# Side-chain replacements in a nanobody against a DUF2383 protein

## The starting design

The target is a DUF2383 domain-containing protein from Planctomycetota. All structures and outcomes here come from computational prediction, and none has been tested experimentally.

Target sequence: MAIVTVEDVLECAERFEQMLAAYYGELSEHAAREGVRMLTDYMSRHRVRILEALDKLSCEQVDRTRSVPLRYGPHVADHTCFEGVTLSPDSDAADVLDAAVNFDECLVRLYRQVLQQDVEEDVKELFESLLHAEQRDEIELKKIKAMDYF

Starting nanobody: QVQLVESGGGLVQAGDSLRLSCAASGRIYIIYATAWFRQAPGKEREFVAAITELPGFTYYADSVRGRFTISKDNAKNTVNLRMNSLKSEDTAIYYCAANTNPLRRRASRPENYDYWGQGTQVTVSS

Backbone model:
Amino acid sequence: MAIVTVEDVLECAERFEQMLAAYYGELSEHAAREGVRMLTDYMSRHRVRILEALDKLSCEQVDRTRSVPLRYGPHVADHTCFEGVTLSPDSDAADVLDAAVNFDECLVRLYRQVLQQDVEEDVKELFESLLHAEQRDEIELKKIKAMDYF
Amino acid sequence: QVQLVESGGGLVQAGDSLRLSCAASGRIYIIYATAWFRQAPGKEREFVAAITELPGFTYYADSVRGRFTISKDNAKNTVNLRMNSLKSEDTAIYYCAANTNPLRRRASRPENYDYWGQGTQVTVSS
Repeated sequence: MAIVTVEDVLECAERFEQMLAAYYGELSEHAAREGVRMLTDYMSRHRVRILEALDKLSCEQVDRTRSVPLRYGPHVADHTCFEGVTLSPDSDAADVLDAAVNFDECLVRLYRQVLQQDVEEDVKELFESLLHAEQRDEIELKKIKAMDYF
Repeated sequence: QVQLVESGGGLVQAGDSLRLSCAASGRIYIIYATAWFRQAPGKEREFVAAITELPGFTYYADSVRGRFTISKDNAKNTVNLRMNSLKSEDTAIYYCAANTNPLRRRASRPENYDYWGQGTQVTVSS
């Protein structure tokens, strides 16, 4: 029986952030619209900063917290999350921002699956911090979309 | 813990077409990009083409653009290189490589690729 630990979930989140940064970076290099190129470049750099923060928070955890087994293995944030969202070089800024919200929702679901379990206080505090950070990012993305410059 | 196996190499005449396949196995979900490199005797390894997993963008060396096509078959977990209008200059050992670090995205840099196949020989005769 494969046991899923807190460390496994953190590694999954880290991998997802790496893939997001690359996804936006590749799109920035191919996007037809200058505004979209700038937006996706910003988003790529933003996910790198989130990844750095995640790595720091993960490194601050003691080994015992990282080794805590989970009753349920949460779904890996992988190609499934990307299948629900497909961007192309012709996508506009609204499409990009909608995709970004969907990716945040994937991470929100991942962290909520951990928090739904009966977890120790240290694990709960860690994943509540991660969850709240993603929820704040989602709010900011929705604000950016609502501002609709031009 | 990704294994790559190339196939489809062989001897062909100039102007012919050939299709290389790279089958990936193991922890394939960690692959960000797959590329083909080639090395002719006495020359340095040369970038040929690459494809990213998401969103599936392709990159080509100038020497093959318009003649070679890289594509991915998700059902078979293979990355294919279709080589048209082959020239004697295309003679080389062709290597499949996988990049598992999305933060190192430059496709043409061999140091960005963590896993390599054994190579398959392509020989183009006049």

Residues are numbered sequentially along each chain, without an antibody numbering scheme. The nanobody sits on a largely helical surface. Its CDR2 loop covers target Tyr23, Glu26, Leu27 and His30, CDR1 reaches target Arg15, Ala22 and Glu26, and CDR3 lies along the same helix from Arg15 to Glu29. Each step alters the current lead, initially this design, and is judged against it.

## Step 1: leucine 54 to phenylalanine

This CDR2 replacement underperforms in silico. Leu54 packs against target Tyr23 and Phe82, whereas Phe54 meets His79 instead, suggesting that the larger ring does not fit the original site in this pose.

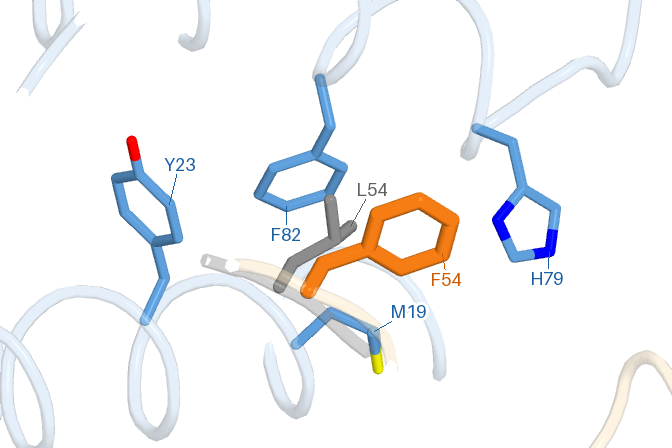
Leucine 54 to phenylalanine near target Met19, Tyr23, His79 and Phe82, with the old side chain gray, the new one orange and target residues blue. These views use one predicted model apiece and draw its polar contacts as dashes; the text counts only contacts that most of the models share.

## Step 2: leucine 103 to aspartate

With aspartate at this CDR3 position, the design underperforms by a wide margin. Leu103 rests on target Gln18 and Leu51, but the variant has no reliable pose. A short, charged side chain is probably a poor substitute in nonpolar packing.

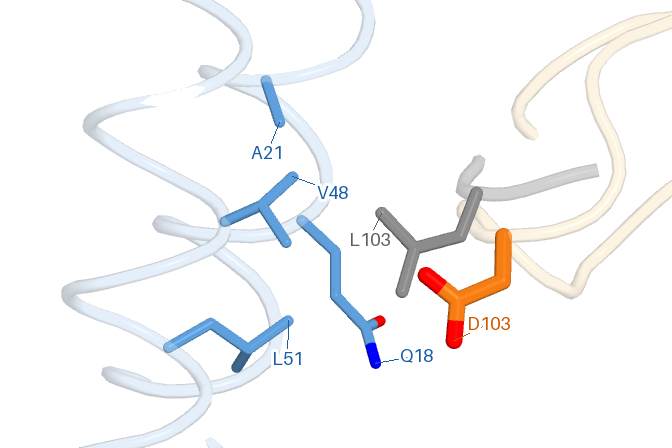
Leucine 103 to aspartate, overlaid on the earlier pose, near target Gln18, Ala21, Val48 and Leu51.

## Step 3: leucine 54 to isoleucine

Isoleucine performs about as well as leucine and is not adopted. Similar in size and hydrophobicity, it keeps target Tyr23 and Phe82 and adds Met19, while binder Leu103 loses target Leu51.

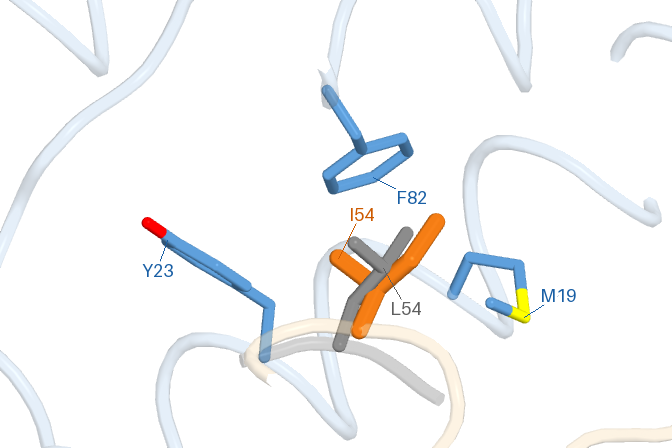
Leucine 54 to isoleucine beside target Met19, Tyr23 and Phe82.

## Step 4: proline 55 to serine and proline 102 to isoleucine

The pair underperforms severely. In the current lead, Pro55 of CDR2 contacts target Tyr23 and Glu26, and Pro102 of CDR3 contacts target Arg15 and Gln18. The variant cannot be placed with confidence, and neither replacement can be blamed individually.

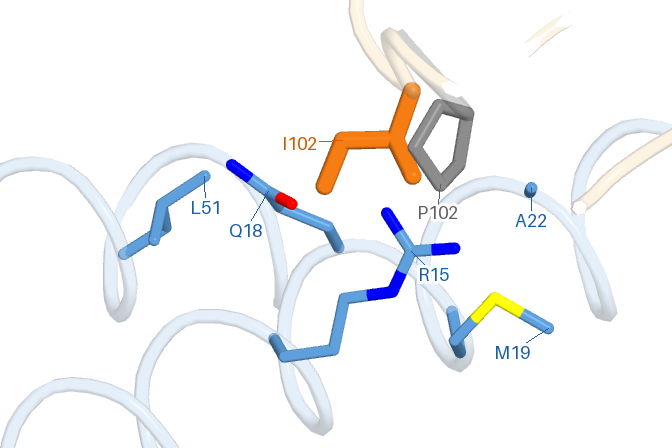
Proline 102 to isoleucine, overlaid on the earlier pose, near target Arg15, Gln18, Met19, Ala22 and Leu51.

## Step 5: leucines 54 and 103 to phenylalanine

Together, these replacements greatly underperform the current lead. Both leucines pack on the target, and enlarging them leaves the pose uncertain. Phe54 alone costs less, so Phe103 may add to the damage, although it is not tested separately.

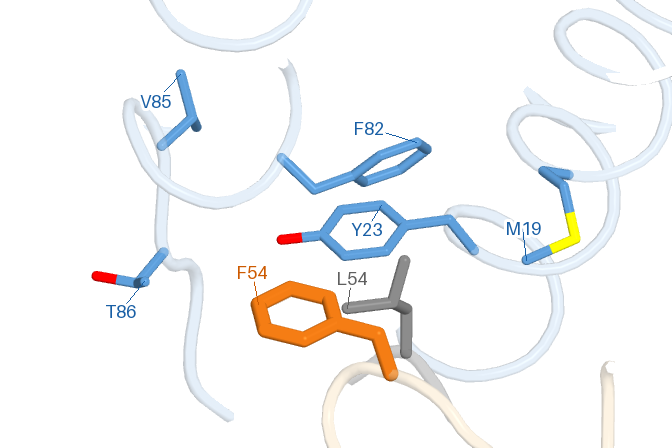
Leucine 54 to phenylalanine, overlaid on the earlier pose, near target Met19, Tyr23, Phe82, Val85 and Thr86.

## Step 6: phenylalanine 57 to leucine

Leucine at this CDR2 position underperforms heavily. Phe57 spans target Glu26, Leu27, His30 and Pro89, and without it no dependable pose emerges. Hydrophobicity alone appears insufficient here.

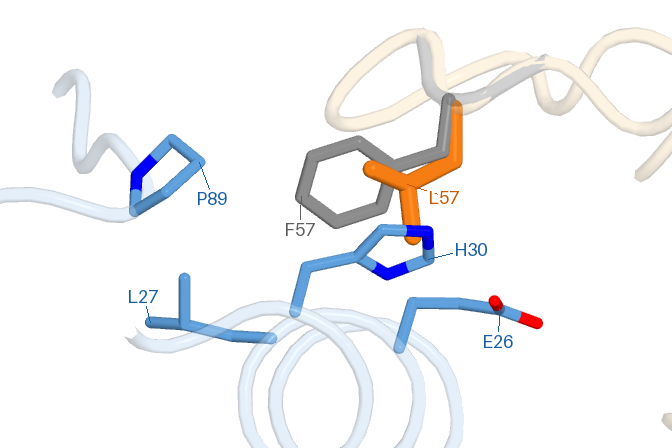
Phenylalanine 57 to leucine, overlaid on the earlier pose, near target Glu26, Leu27, His30 and Pro89.

## Step 7: phenylalanine 57 to serine

Serine also underperforms by far. The pose is again unresolved, plausibly because a small polar group cannot cover the surface that the ring occupies.

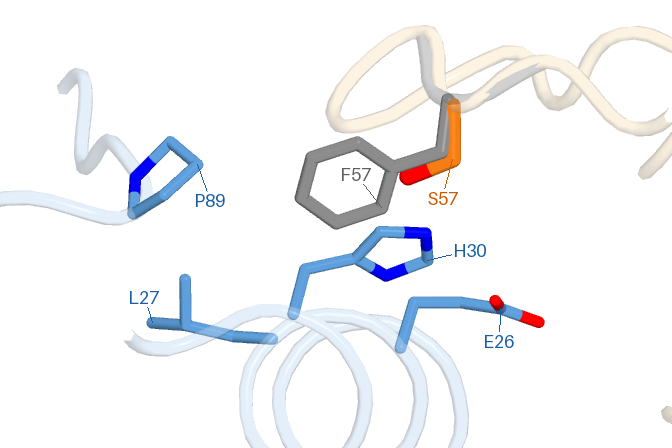
Phenylalanine 57 to serine, overlaid on the earlier pose, near target Glu26, Leu27, His30 and Pro89.

## Step 8: proline 55 to leucine

This variant outperforms the starting design in silico and becomes the current lead. Leu55 retains proline's contacts with target Tyr23 and Glu26 and extends to Leu27 and Leu87. Target Glu26 gains a hydrogen bond from binder Thr52 but loses its bond to Tyr59 and its salt bridge to Arg105. The added nonpolar packing may outweigh these losses.

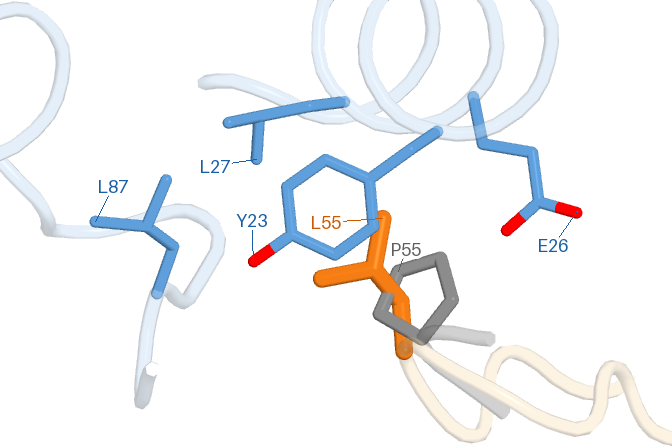
Proline 55 to leucine among target Tyr23, Glu26, Leu27 and Leu87.

## Step 9: isoleucine 30 to glutamine

Performance is essentially unchanged by this CDR1 replacement, so Ile30 stays. Both residues hydrogen-bond to target Arg15 through the backbone, which may explain why the side chain matters little.

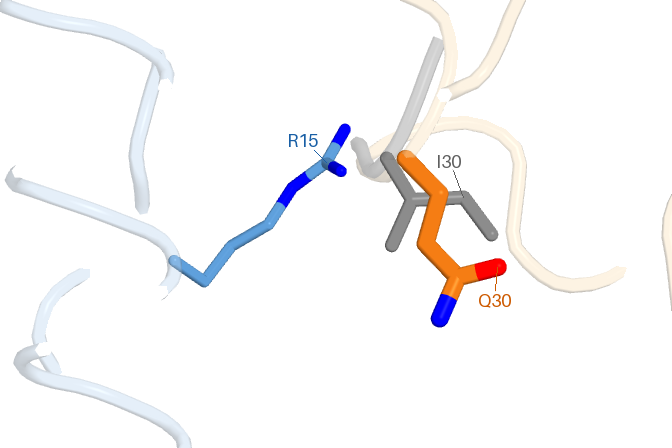
Isoleucine 30 to glutamine beside target Arg15.

## Step 10: leucine 103 to lysine

Lysine underperforms sharply. Leucine packs against target Gln18, while the lysine variant has no trustworthy placement. Since both charges fare badly, the position seems to need an uncharged side chain.

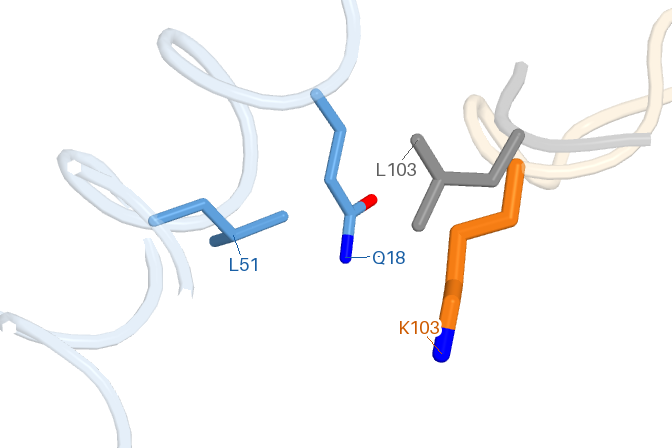
Leucine 103 to lysine, overlaid on the earlier pose, near target Gln18 and Leu51.

## Step 11: phenylalanine 57 to histidine

The histidine variant underperforms by a large margin. His57 hydrogen-bonds to target Glu26 and His30 but gives up Leu27 and Pro89. The pose shifts, and binder Leu55 also loses target Leu27. All the replacements tried at 57 point to a need for a broad, nonpolar ring.

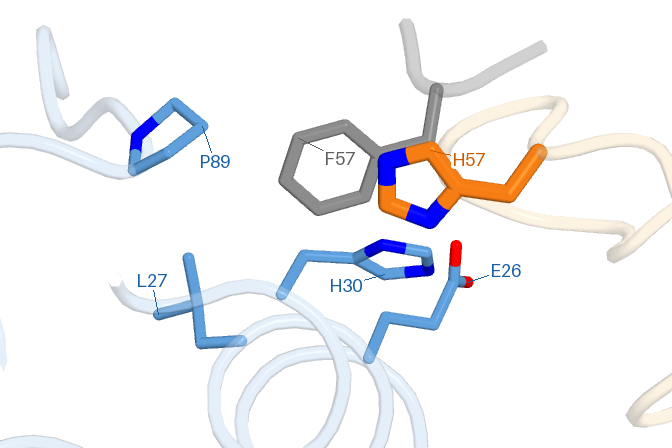
Phenylalanine 57 to histidine near target Glu26, Leu27, His30 and Pro89.

## Step 12: glutamate 53 to glutamine and leucine 54 to phenylalanine

This CDR2 pair outperforms the current lead and replaces it. Glu53 has no stable target contact, but in the shifted pose the backbones of both Gln53 and Phe54 hydrogen-bond to target Glu26. Position 54 keeps target Met19 and Tyr23 and trades Phe82 for Ala22. In CDR1, Tyr29 now packs on target Arg15 and Ile30 on target Gln18, while Tyr32 loses its hydrogen bond to target Glu26.

Removing a negative charge may ease the loop's approach to that glutamate. Phe54 underperforms in step 1, so its effect probably depends on its neighbors, but credit cannot be assigned to either replacement alone.

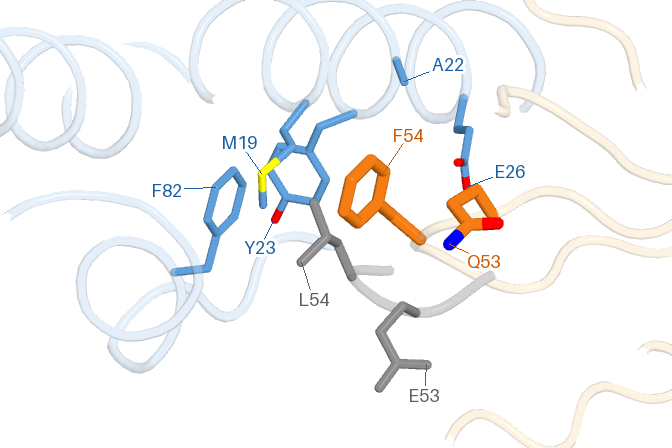
Glutamate 53 to glutamine and leucine 54 to phenylalanine near target Met19, Ala22, Tyr23, Glu26 and Phe82.

## Step 13: tyrosine 32 to glutamine

Glutamine at this CDR1 position underperforms. Tyr32 lies across target Ala22, Gly25 and Glu26, whereas Gln32 keeps only Ala22. Small helix residues leave a shallow surface that a flat ring probably covers better.

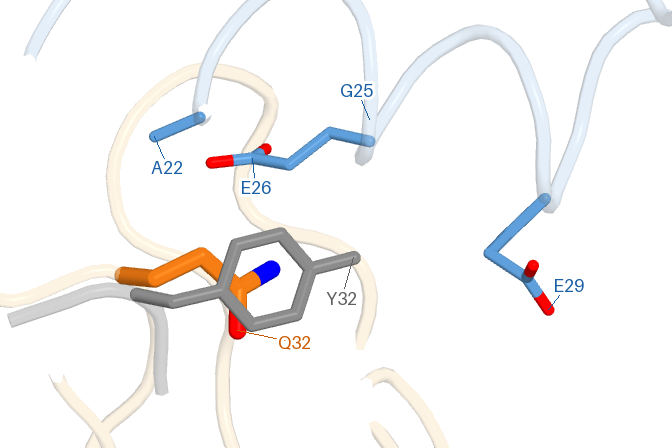
Tyrosine 32 to glutamine near target Ala22, Gly25, Glu26 and Glu29.

## Step 14: tyrosine 59 to glutamine

In silico, this CDR2 variant underperforms the current lead. Tyr59 both packs against and hydrogen-bonds to target His30, while Gln59 makes no lasting contact, perhaps for lack of reach. Binder Arg105 also loses its salt bridge to target Glu29.

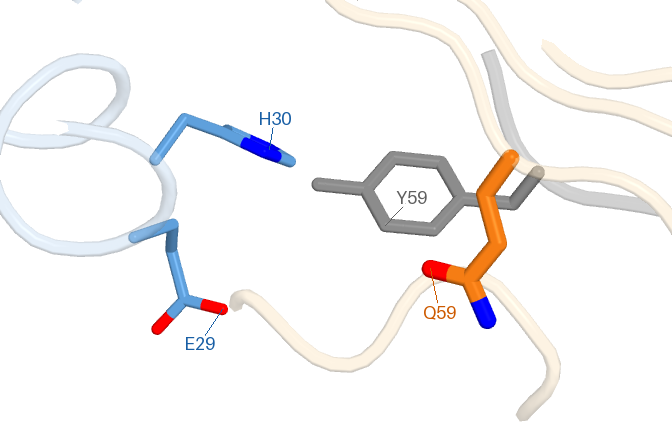
Tyrosine 59 to glutamine near target Glu29 and His30.

## Step 15: leucine 55 to phenylalanine

Phenylalanine outperforms leucine and is carried forward. It preserves the packing on target Tyr23, Glu26 and Leu27 and the backbone hydrogen bond to Glu26, while neighboring Phe54 gains target Phe82. The larger ring may fill this patch more completely.

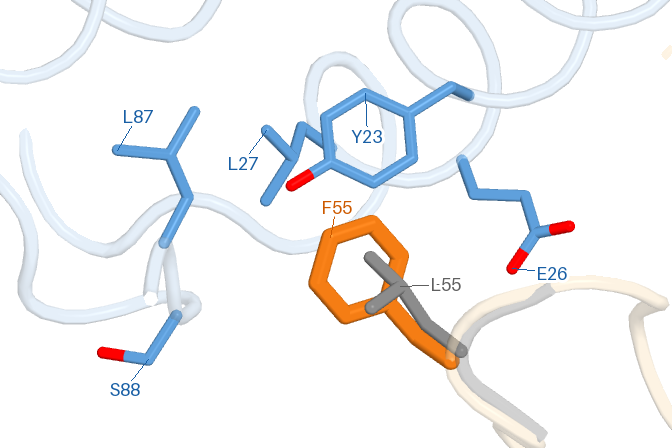
Leucine 55 to phenylalanine near target Tyr23, Glu26, Leu27, Leu87 and Ser88.

## Step 16: alanine 107 to valine

Valine leaves performance about level and is not kept. Neither side chain at this CDR3 position consistently touches the target.

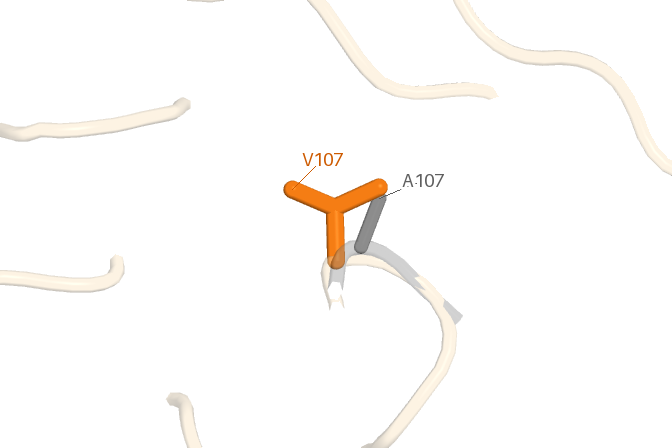
Alanine 107 to valine, with no target residue near enough to draw.

## Step 17: arginine 109 to lysine

Lysine roughly matches the current lead, which stands. This CDR3 replacement conserves the charge, and neither residue engages the target steadily.

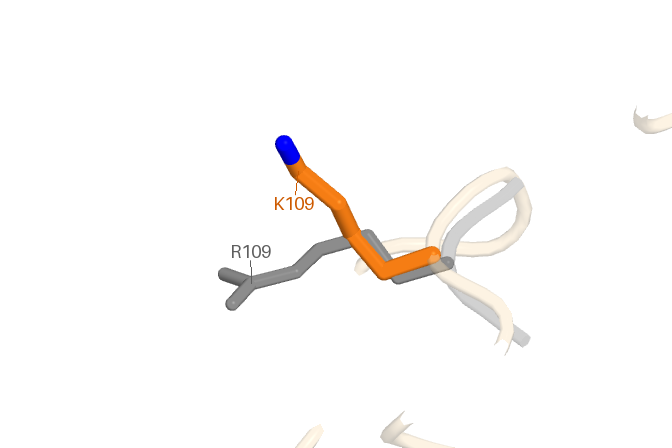
Arginine 109 to lysine, with no target residue near enough to draw.

## The final design

The best design, from step 15, carries glutamate 53 to glutamine, leucine 54 to phenylalanine and proline 55 to phenylalanine. It far outperforms the start in silico, and its interface is predicted with confidence.

Final nanobody: QVQLVESGGGLVQAGDSLRLSCAASGRIYIIYATAWFRQAPGKEREFVAAITQFFGFTYYADSVRGRFTISKDNAKNTVNLRMNSLKSEDTAIYYCAANTNPLRRRASRPENYDYWGQGTQVTVSS

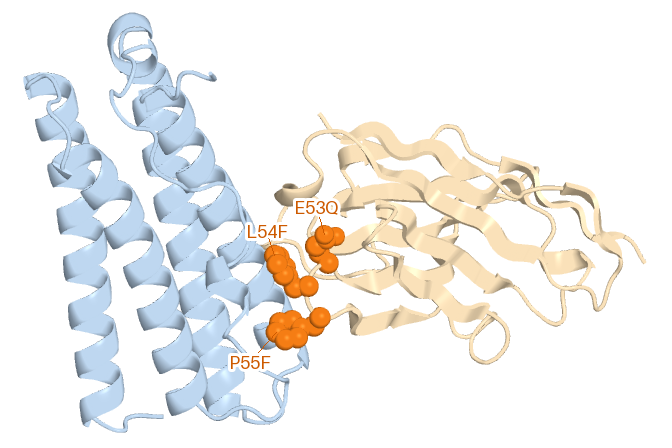
The final complex, with the target pale blue, the nanobody pale orange and side chains that differ from the start as orange spheres.

## What the target wants

The predictions favor an aromatic CDR2 gathered around target Glu26, which hydrogen-bonds to binder Thr52 and the backbone of residues 53 to 55. Phe54, accompanied by neutral Gln53, covers target Met19, Ala22, Tyr23 and Phe82. Phe55 covers target Tyr23 and Leu27, and Phe57 covers target His30 and Pro89. Tyrosine is preferred to glutamine at 32, over the helix, and at 59, against target His30.

In CDR3, the predictions favor leucine at 103, which ends up against target Arg45 and Val48. Binder Arg105 forms salt bridges with target Glu29 and Asp41 despite the like charge of target Arg45 nearby, though no step tests it. Positions 30, 107 and 109 tolerate the replacements tried. The changes to avoid are charge at 103, smaller or polar residues at 57, and phenylalanine at 54 without the accompanying CDR2 changes.